# Antibody Fv design against NFACT RNA-binding domain-containing protein

The target is the NFACT RNA-binding domain-containing protein from Phycodnaviridae.

Target sequence: MKTYISRDGIQIKVGENAKENDSLTLSSYPREWWMHVDGGPGSHVIICHEENTIPKETKRDAALLAIHHSKSSSAKVVRVNLVRVDQVIKDERIKNHGQVYLDGEVMQLVVFPNKERARLDRFLS

Starting Fv, with heavy (HC) and light (LC) chains each numbered sequentially: VH: QVQLQESGPGLVKPSQTLSLTCSFSGFSASNIFVGVGWIRQPSGKGLEWLAHIFFNGREVYNPSLKSRLTISKDTSKNQVSLKITSVTAADTAVYFCARLDISDFQFDSWGQGTLVTVSS VL: DIQMTQSTSSLSASVGDRVTITCRASQSIGKKLNWYQQKPGKAVKLLIYWASSLQSGVPSRFSGSGSGTDYTLTISSLQQEDFATYFCQQYLGNQWTFGQGTKLEIK

Modelled complex:
Amino acid sequence: MKTYISRDGIQIKVGENAKENDSLTLSSYPREWWMHVDGGPGSHVIICHEENTIPKETKRDAALLAIHHSKSSSAKVVRVNLVRVDQVIKDERIKNHGQVYLDGEVMQLVVFPNKERARLDRFLS
Amino acid sequence: QVQLQESGPGLVKPSQTLSLTCSFSGFSASNIFVGVGWIRQPSGKGLEWLAHIFFNGREVYNPSLKSRLTISKDTSKNQVSLKITSVTAADTAVYFCARLDISDFQFDSWGQGTLVTVSS
Amino acid sequence: DIQMTQSTSSLSASVGDRVTITCRASQSIGKKLNWYQQKPGKAVKLLIYWASSLQSGVPSRFSGSGSGTDYTLTISSLQQEDFATYFCQQYLGNQWTFGQGTKLEIK
Repeated sequence: MKTYISRDGIQIKVGENAKENDSLTLSSYPREWWMHVDGGPGSHVIICHEENTIPKETKRDAALLAIHHSKSSSAKVVRVNLVRVDQVIKDERIKNHGQVYLDGEVMQLVVFPNKERARLDRFLS
Repeated sequence: QVQLQESGPGLVKPSQTLSLTCSFSGFSASNIFVGVGWIRQPSGKGLEWLAHIFFNGREVYNPSLKSRLTISKDTSKNQVSLKITSVTAADTAVYFCARLDISDFQFDSWGQGTLVTVSS
Repeated sequence: DIQMTQSTSSLSASVGDRVTITCRASQSIGKKLNWYQQKPGKAVKLLIYWASSLQSGVPSRFSGSGSGTDYTLTISSLQQEDFATYFCQQYLGNQWTFGQGTKLEIK
């Protein structure tokens, strides 16, 4: 499991495998924020922030980390889902590690990863 | 069978650091779906959650006490430790450790508690 | 933070009685509530999680219910071994809090 610090000083946590994704999501507070790329495999990403508004730089940082830790990391355009942790459902119907359902309203961010390379490089040094 | 046992100094002087250890058996410090938490109870009073560590590495502290608390895990010894700095008489309590299930944040197995008195 | 109130600090009942213990949150907590039993000289025991789910090994005479701000623990037929103090705990926020406890005395 990796921990990053956003430009706003907020912790961003990323699971590195299917079991860590489950453990990370289940250990997160209901009011924290959860990100995952849409339409493919990738890490679960937790923004350790409970306010109704996520700081703009933190939201962008987390989205790029979600893409970097996904099968979509080389795509030109990637959609990233954003919900509260308590909207992420892991119950007995879900047998595979890392698989969840999303309940309620799902926000989406549209990201162009090639245009955000400098932001990502800050975390990779 | 899950078992937890607290150990501590019994008596601590004001301004010193209180160190507590939770030794456990029946579950592994390598299991990333559980953790250990610390709860205290002053005499004749209710329960107060202090901190917990999930074995995925996430440490969480009561915000009212965060600056004074440090929780840590020793995987090889199956132990979790709590330190409380700058103690006062208000820290006199029975201290419990408990296994924390990651689902619904339930303390599903508790130690018997250890009394710590802060007195000059 | 979210305050949990158990309005009854102590109550007495006889073996065989139906007993209800209440817990009220200062705001809606979405069933993110657990119930515990504490006996003198004994380890604390988890009874109910997620407001209504019975912990493994807990007798079926124990049940939990509630939603929003109001939650109850019910013992359908009180037994001698049920003499204890009962606590609720919320886990919605980043500061978990317990109710102050309800002491159940057996006549």

All structures and binding effects here are computed rather than measured, and may not hold in an experiment.

## The heavy-chain loops and CDR-L3

Trial 1 makes HC F105W in CDR-H3, where the phenylalanine rests against target S27. The mutation is predicted to be neutral, so the starting design remains the incumbent. Tryptophan spreads across target L26 through Y29 and hydrogen-bonds to the L26 backbone, but the broader contact brings no evident gain.

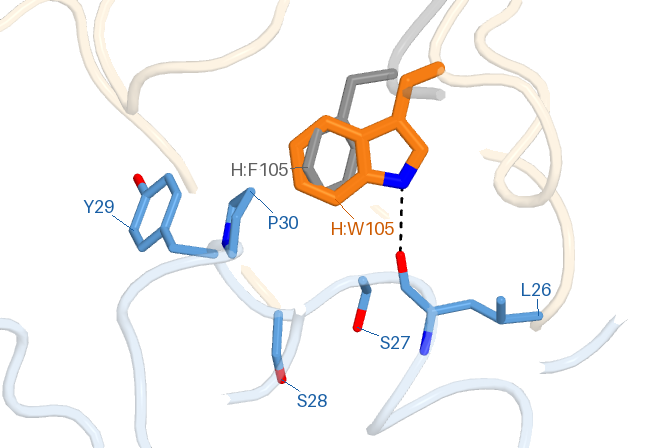
HC F105W near target L26 through P30, with the old side chain gray, the new one orange and target residues blue. These views use one predicted model apiece and draw its polar contacts as dashes; the text goes by what most predictions agree on, which may be fewer bonds.

Trial 2 combines HC R58K in CDR-H2 with HC I102N in CDR-H3. The arginine hydrogen-bonds to target S28 and forms a salt bridge with E32, while the isoleucine lies against target S23, L26 and S27. Computed binding goes down sharply, and the pair is dropped. The variant has no reliable modelled placement. Losing arginine's branched hydrogen-bonding group or making a nonpolar contact polar could each be responsible.

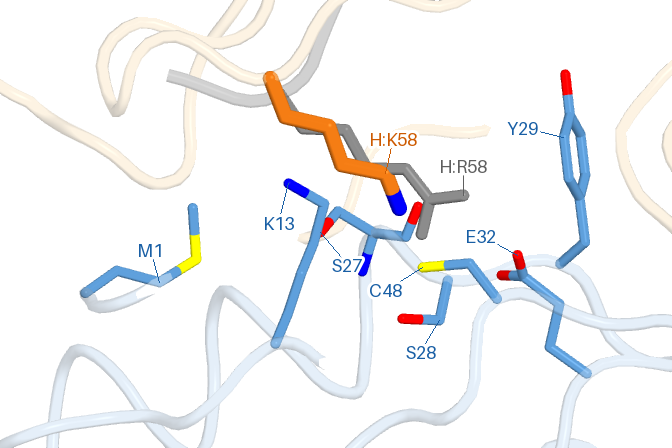
HC R58K with target S28, Y29 and E32.

Trial 3 introduces LC N94I in CDR-L3. The asparagine touches target Y29 and E50, hydrogen-bonding to the former through backbone and to the latter through its side chain. The variant scores level with the incumbent and is not kept. Isoleucine retains everything except the E50 hydrogen bond, suggesting that this bond adds little here or that nonpolar contact compensates.

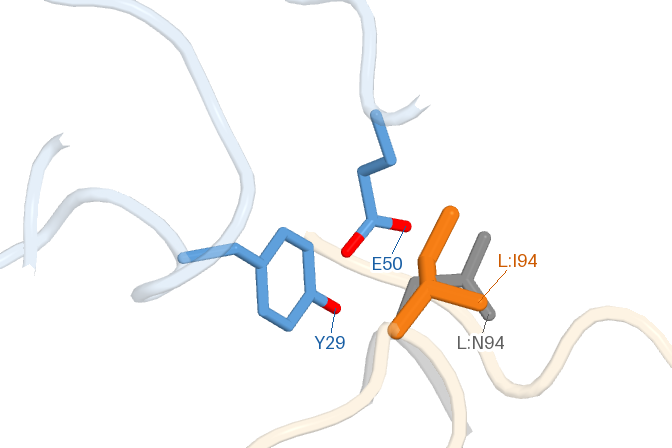
LC N94I beside target Y29 and E50.

Trial 4 tests HC F54L, replacing a CDR-H2 ring that sits against target S27. The variant is expected to be a much weaker binder and is set aside. Its position on the target is uncertain. Since leucine is also hydrophobic, the ring's size or flat shape probably matters.

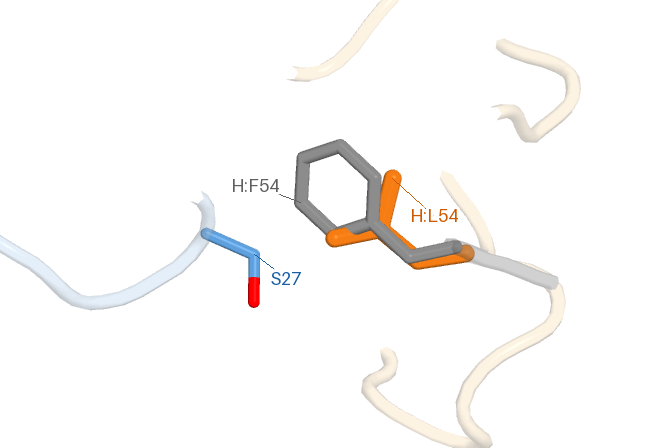
HC F54L next to target S27.

In trial 5, HC N56D changes a CDR-H2 asparagine that hydrogen-bonds to target S23, including its backbone, and to S27. This is predicted to be strongly deleterious, and the incumbent stands. No dependable complex emerges. Aspartate cannot donate hydrogen bonds as the amide does, and burying its charge against this helix is probably costly.

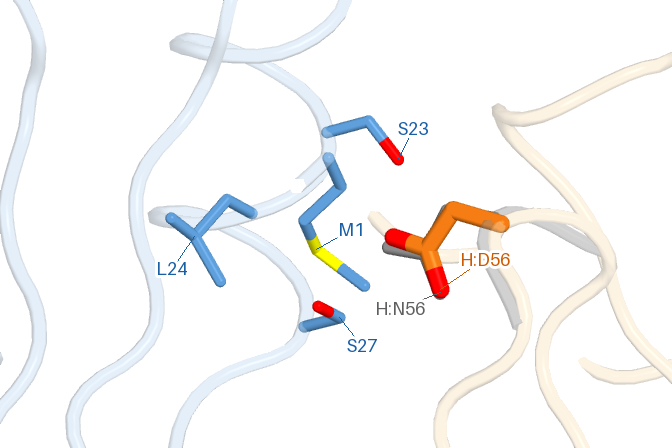
HC N56D with target M1, S23, L24 and S27.

Trial 6 returns to the asparagine beside target Y29 and E50 with LC N94S. The mutation is expected to enhance affinity and is carried forward. Serine still touches Y29 and hydrogen-bonds to E50, while the backbone hydrogen bond moves from Y29 to E50. The shorter side chain may let the loop settle more favorably against the glutamate.

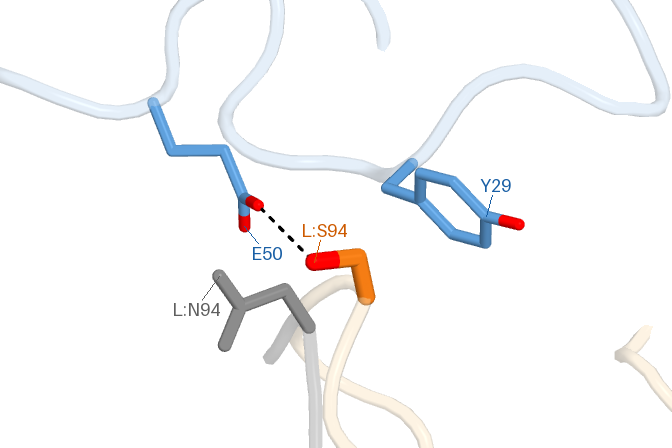
LC N94S beside target Y29 and E50.

## The target's S23 helix and R31 loop

Trial 7 pairs HC I32V in CDR-H1 with HC R58N. The isoleucine contacts target K19, E20 and S23, with a backbone hydrogen bond to S23. In this incumbent, the arginine lies along target K13 and Y29 and pairs with E32. The variant scores far below the incumbent and is discarded. It cannot be placed with confidence. Loss of the salt bridge is a plausible cause, but the smaller valine may also contribute.

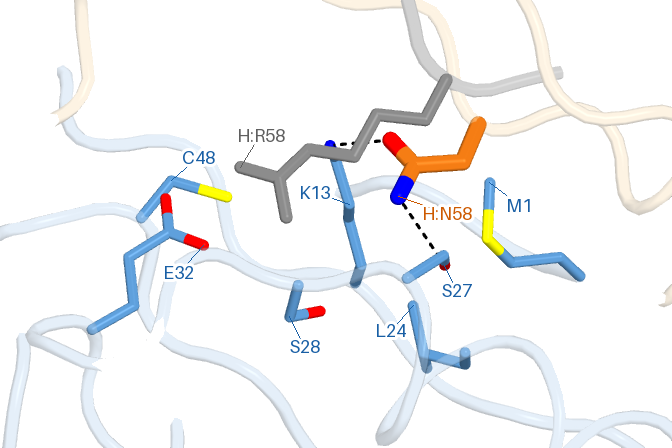
HC R58N with target K13, S28 and E32.

Trial 8 makes HC I102S alone, at the contact with target S23, L26 and S27. It is expected to reduce affinity greatly, so isoleucine stays. The binding geometry is unresolved. As the asparagine in trial 2 also suggests, a small polar residue probably cannot replace nonpolar bulk against this helix.

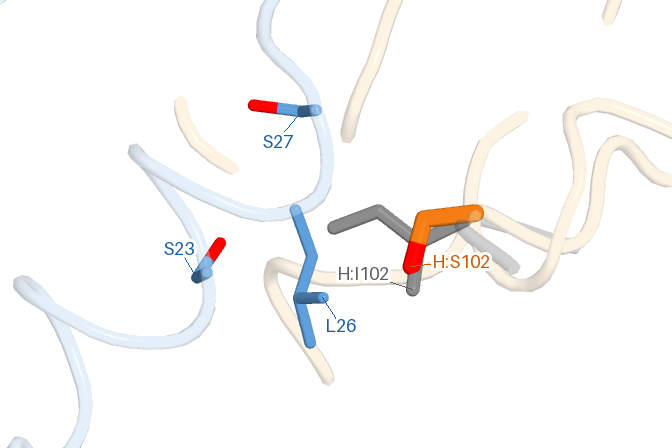
HC I102S facing target S23, L26 and S27.

Trial 9 joins HC N56S, at the asparagine bonded to target S23 and S27, with LC L92F, at a CDR-L3 leucine touching target R31. Computed binding goes down steeply, and neither mutation is retained. Serine only grazes target M1, S23 and S27, phenylalanine keeps the R31 contact, and HC R58 loses target K13. The loosened helix contact is the likelier cause, though the phenylalanine's effect is not isolated.

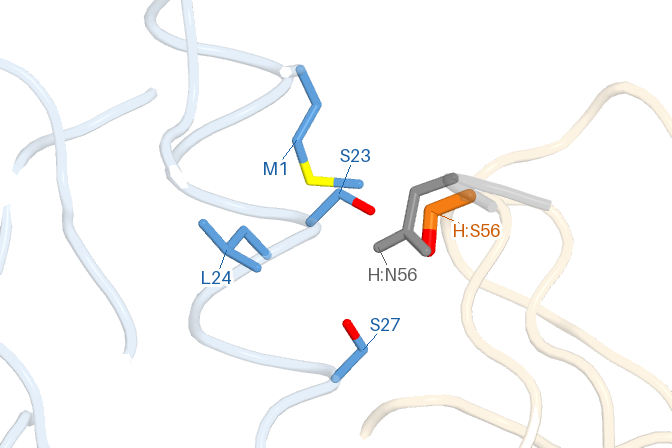
HC N56S with target M1, S23, L24 and S27.

Trial 10 changes the same leucine against target R31 through LC L92I. This is predicted to be beneficial, and the variant becomes the incumbent. Isoleucine keeps the contact and adds a hydrogen bond between its backbone and that of R31. LC S28 also gains a backbone hydrogen bond with R31. Branching nearer the main chain may help align the loop.

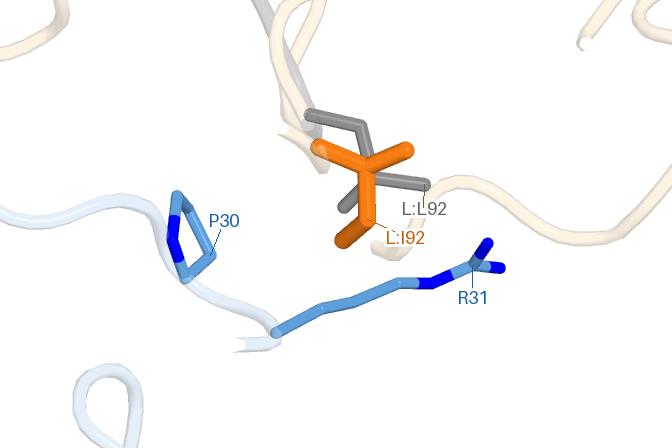
LC L92I beside target P30 and R31.

Trial 11 combines HC I32K with HC R58W. The isoleucine meets target K19 and S23, and the arginine touches target K13 and Y29 while bridging to E32. The result is expected to be a far weaker binder and is not adopted. No trustworthy placement is available to explain it. Every replacement of HC R58 has fared badly, but always alongside another mutation, so its importance remains an inference.

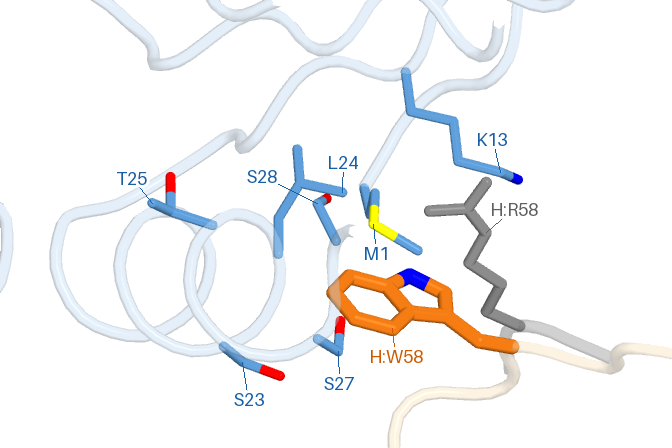
HC R58W with target K13, S27 and S28.

Trial 12 makes HC N56I together with LC K32Y in CDR-L1. The asparagine hydrogen-bonds to target S23 and S27, and the lysine touches target P30 and forms a salt bridge with D86. The pair scores above the incumbent, and both mutations are carried forward. Isoleucine now nestles against target M1, E20, S23 and L24, while tyrosine lies against P30 and D86. Elsewhere, HC I32 regains target E20, and HC R58 and HC F105 engage target S28. Better surface burial apparently outweighs the lost polar bonds, although neither mutation can be credited alone.

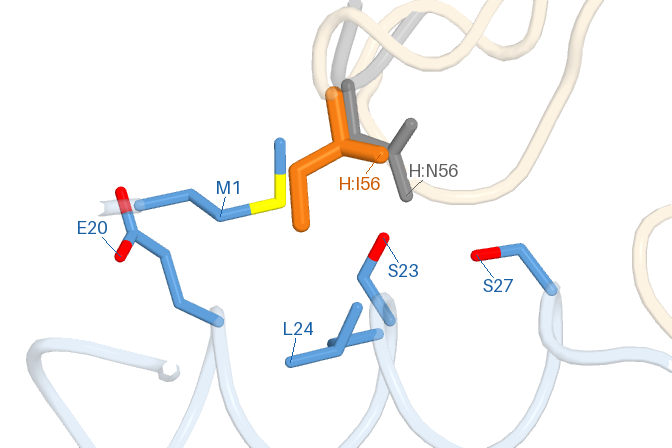
HC N56I among target M1, E20, S23, L24 and S27.

## The light chain around target Y29 and P30

Trial 13 applies LC S94I to the serine that touches target Y29 and hydrogen-bonds to E50. Computed binding goes down, so serine stays. Isoleucine contacts both residues and keeps the backbone bond with E50, but loses the side-chain bond. HC H52 and HC F54 lose their packing against Y29, and LC I92 gains target P30 but gives up its backbone bond with R31. Because isoleucine earlier matched asparagine, serine's advantage probably depends on small size as well as polarity.

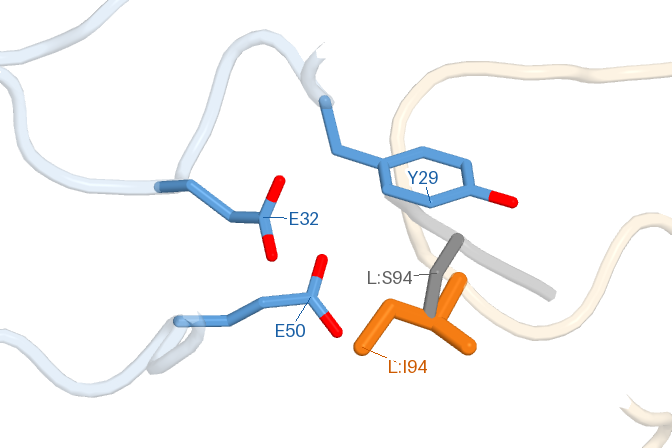
LC S94I with target Y29, E32 and E50.

Trial 14 tests LC Y32E, replacing the ring against target P30 and D86. The mutation is predicted to be highly deleterious and is dropped. Glutamate finds no lasting contact, HC F105 loses target S28, and LC I92 loses its backbone bond with target R31. Repulsion from D86 and lost cover over P30 are likely reasons, since both lysine and tyrosine avoid these problems.

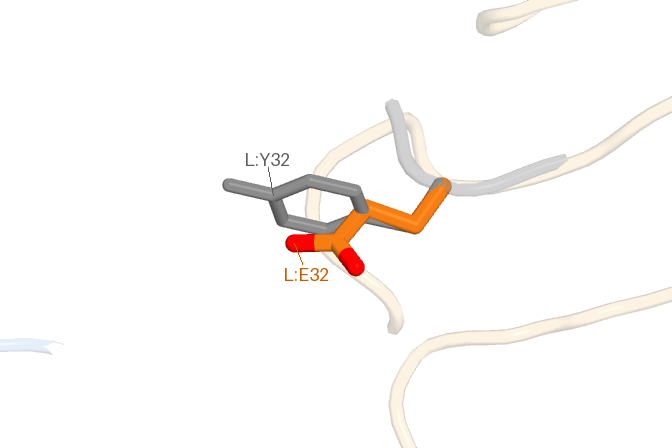
Close-up of the LC Y32E mutation.

Trial 15 combines LC I92L with LC W96L in CDR-L3. The isoleucine touches target R31 and bonds to its backbone, while the tryptophan rests on target Y29. Computed binding is essentially unchanged, and the incumbent is retained. LC L92 preserves both R31 interactions, so that backbone bond does not require isoleucine. LC L96 hardly reaches Y29, and HC H52 and HC F54 no longer press against it. The contacts do not explain why these losses carry no apparent cost.

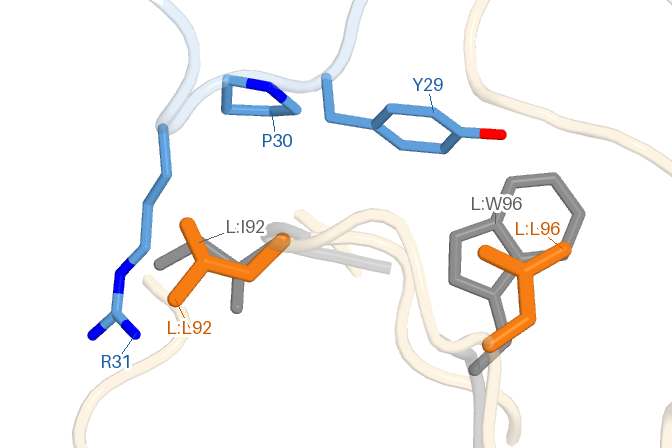
LC I92L and LC W96L with target Y29, P30 and R31.

## The whole interface

The best design comes from trial 12 and carries HC N56I, LC K32Y, LC L92I and LC N94S. It is expected to be a much stronger binder than the starting Fv, and its interface is modelled with confidence.

Final sequence: VH: QVQLQESGPGLVKPSQTLSLTCSFSGFSASNIFVGVGWIRQPSGKGLEWLAHIFFIGREVYNPSLKSRLTISKDTSKNQVSLKITSVTAADTAVYFCARLDISDFQFDSWGQGTLVTVSS VL: DIQMTQSTSSLSASVGDRVTITCRASQSIGKYLNWYQQKPGKAVKLLIYWASSLQSGVPSRFSGSGSGTDYTLTISSLQQEDFATYFCQQYIGSQWTFGQGTKLEIK

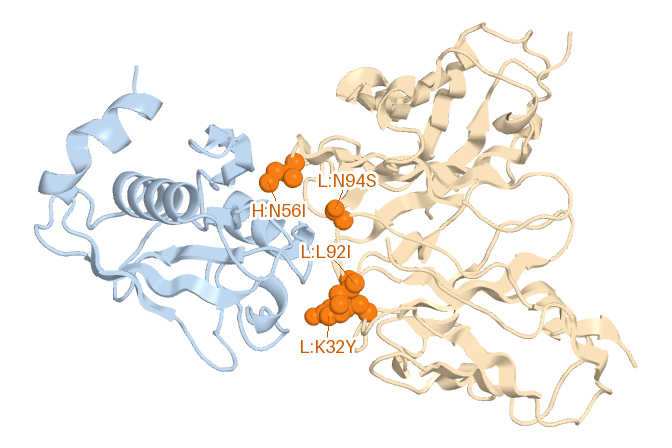
The final complex, with the target pale blue, the binder pale orange and side chains that differ from the start as orange spheres.

Along the target helix from K19 to S27, the predictions favor substantial nonpolar side chains: an aromatic ring at HC 54 and isoleucine at HC 102, with HC I32 and HC F33 covering the K19 end. HC 56 accommodates a hydrogen-bonding asparagine, but isoleucine there, paired with tyrosine at LC 32, is preferred.

At the target's loops, they favor a small hydroxyl-bearing residue at LC 94 for E50 and an aliphatic residue at LC 92 with a backbone bond to R31. HC R58 is worth keeping opposite target E32, though that evidence comes only from paired mutations. HC 105 tolerates tryptophan, and LC 96 tolerates leucine, at least alongside LC I92L. The predictions argue against acidic residues at HC 56 or LC 32, small polar residues at HC 102, and leucine in place of the HC 54 ring.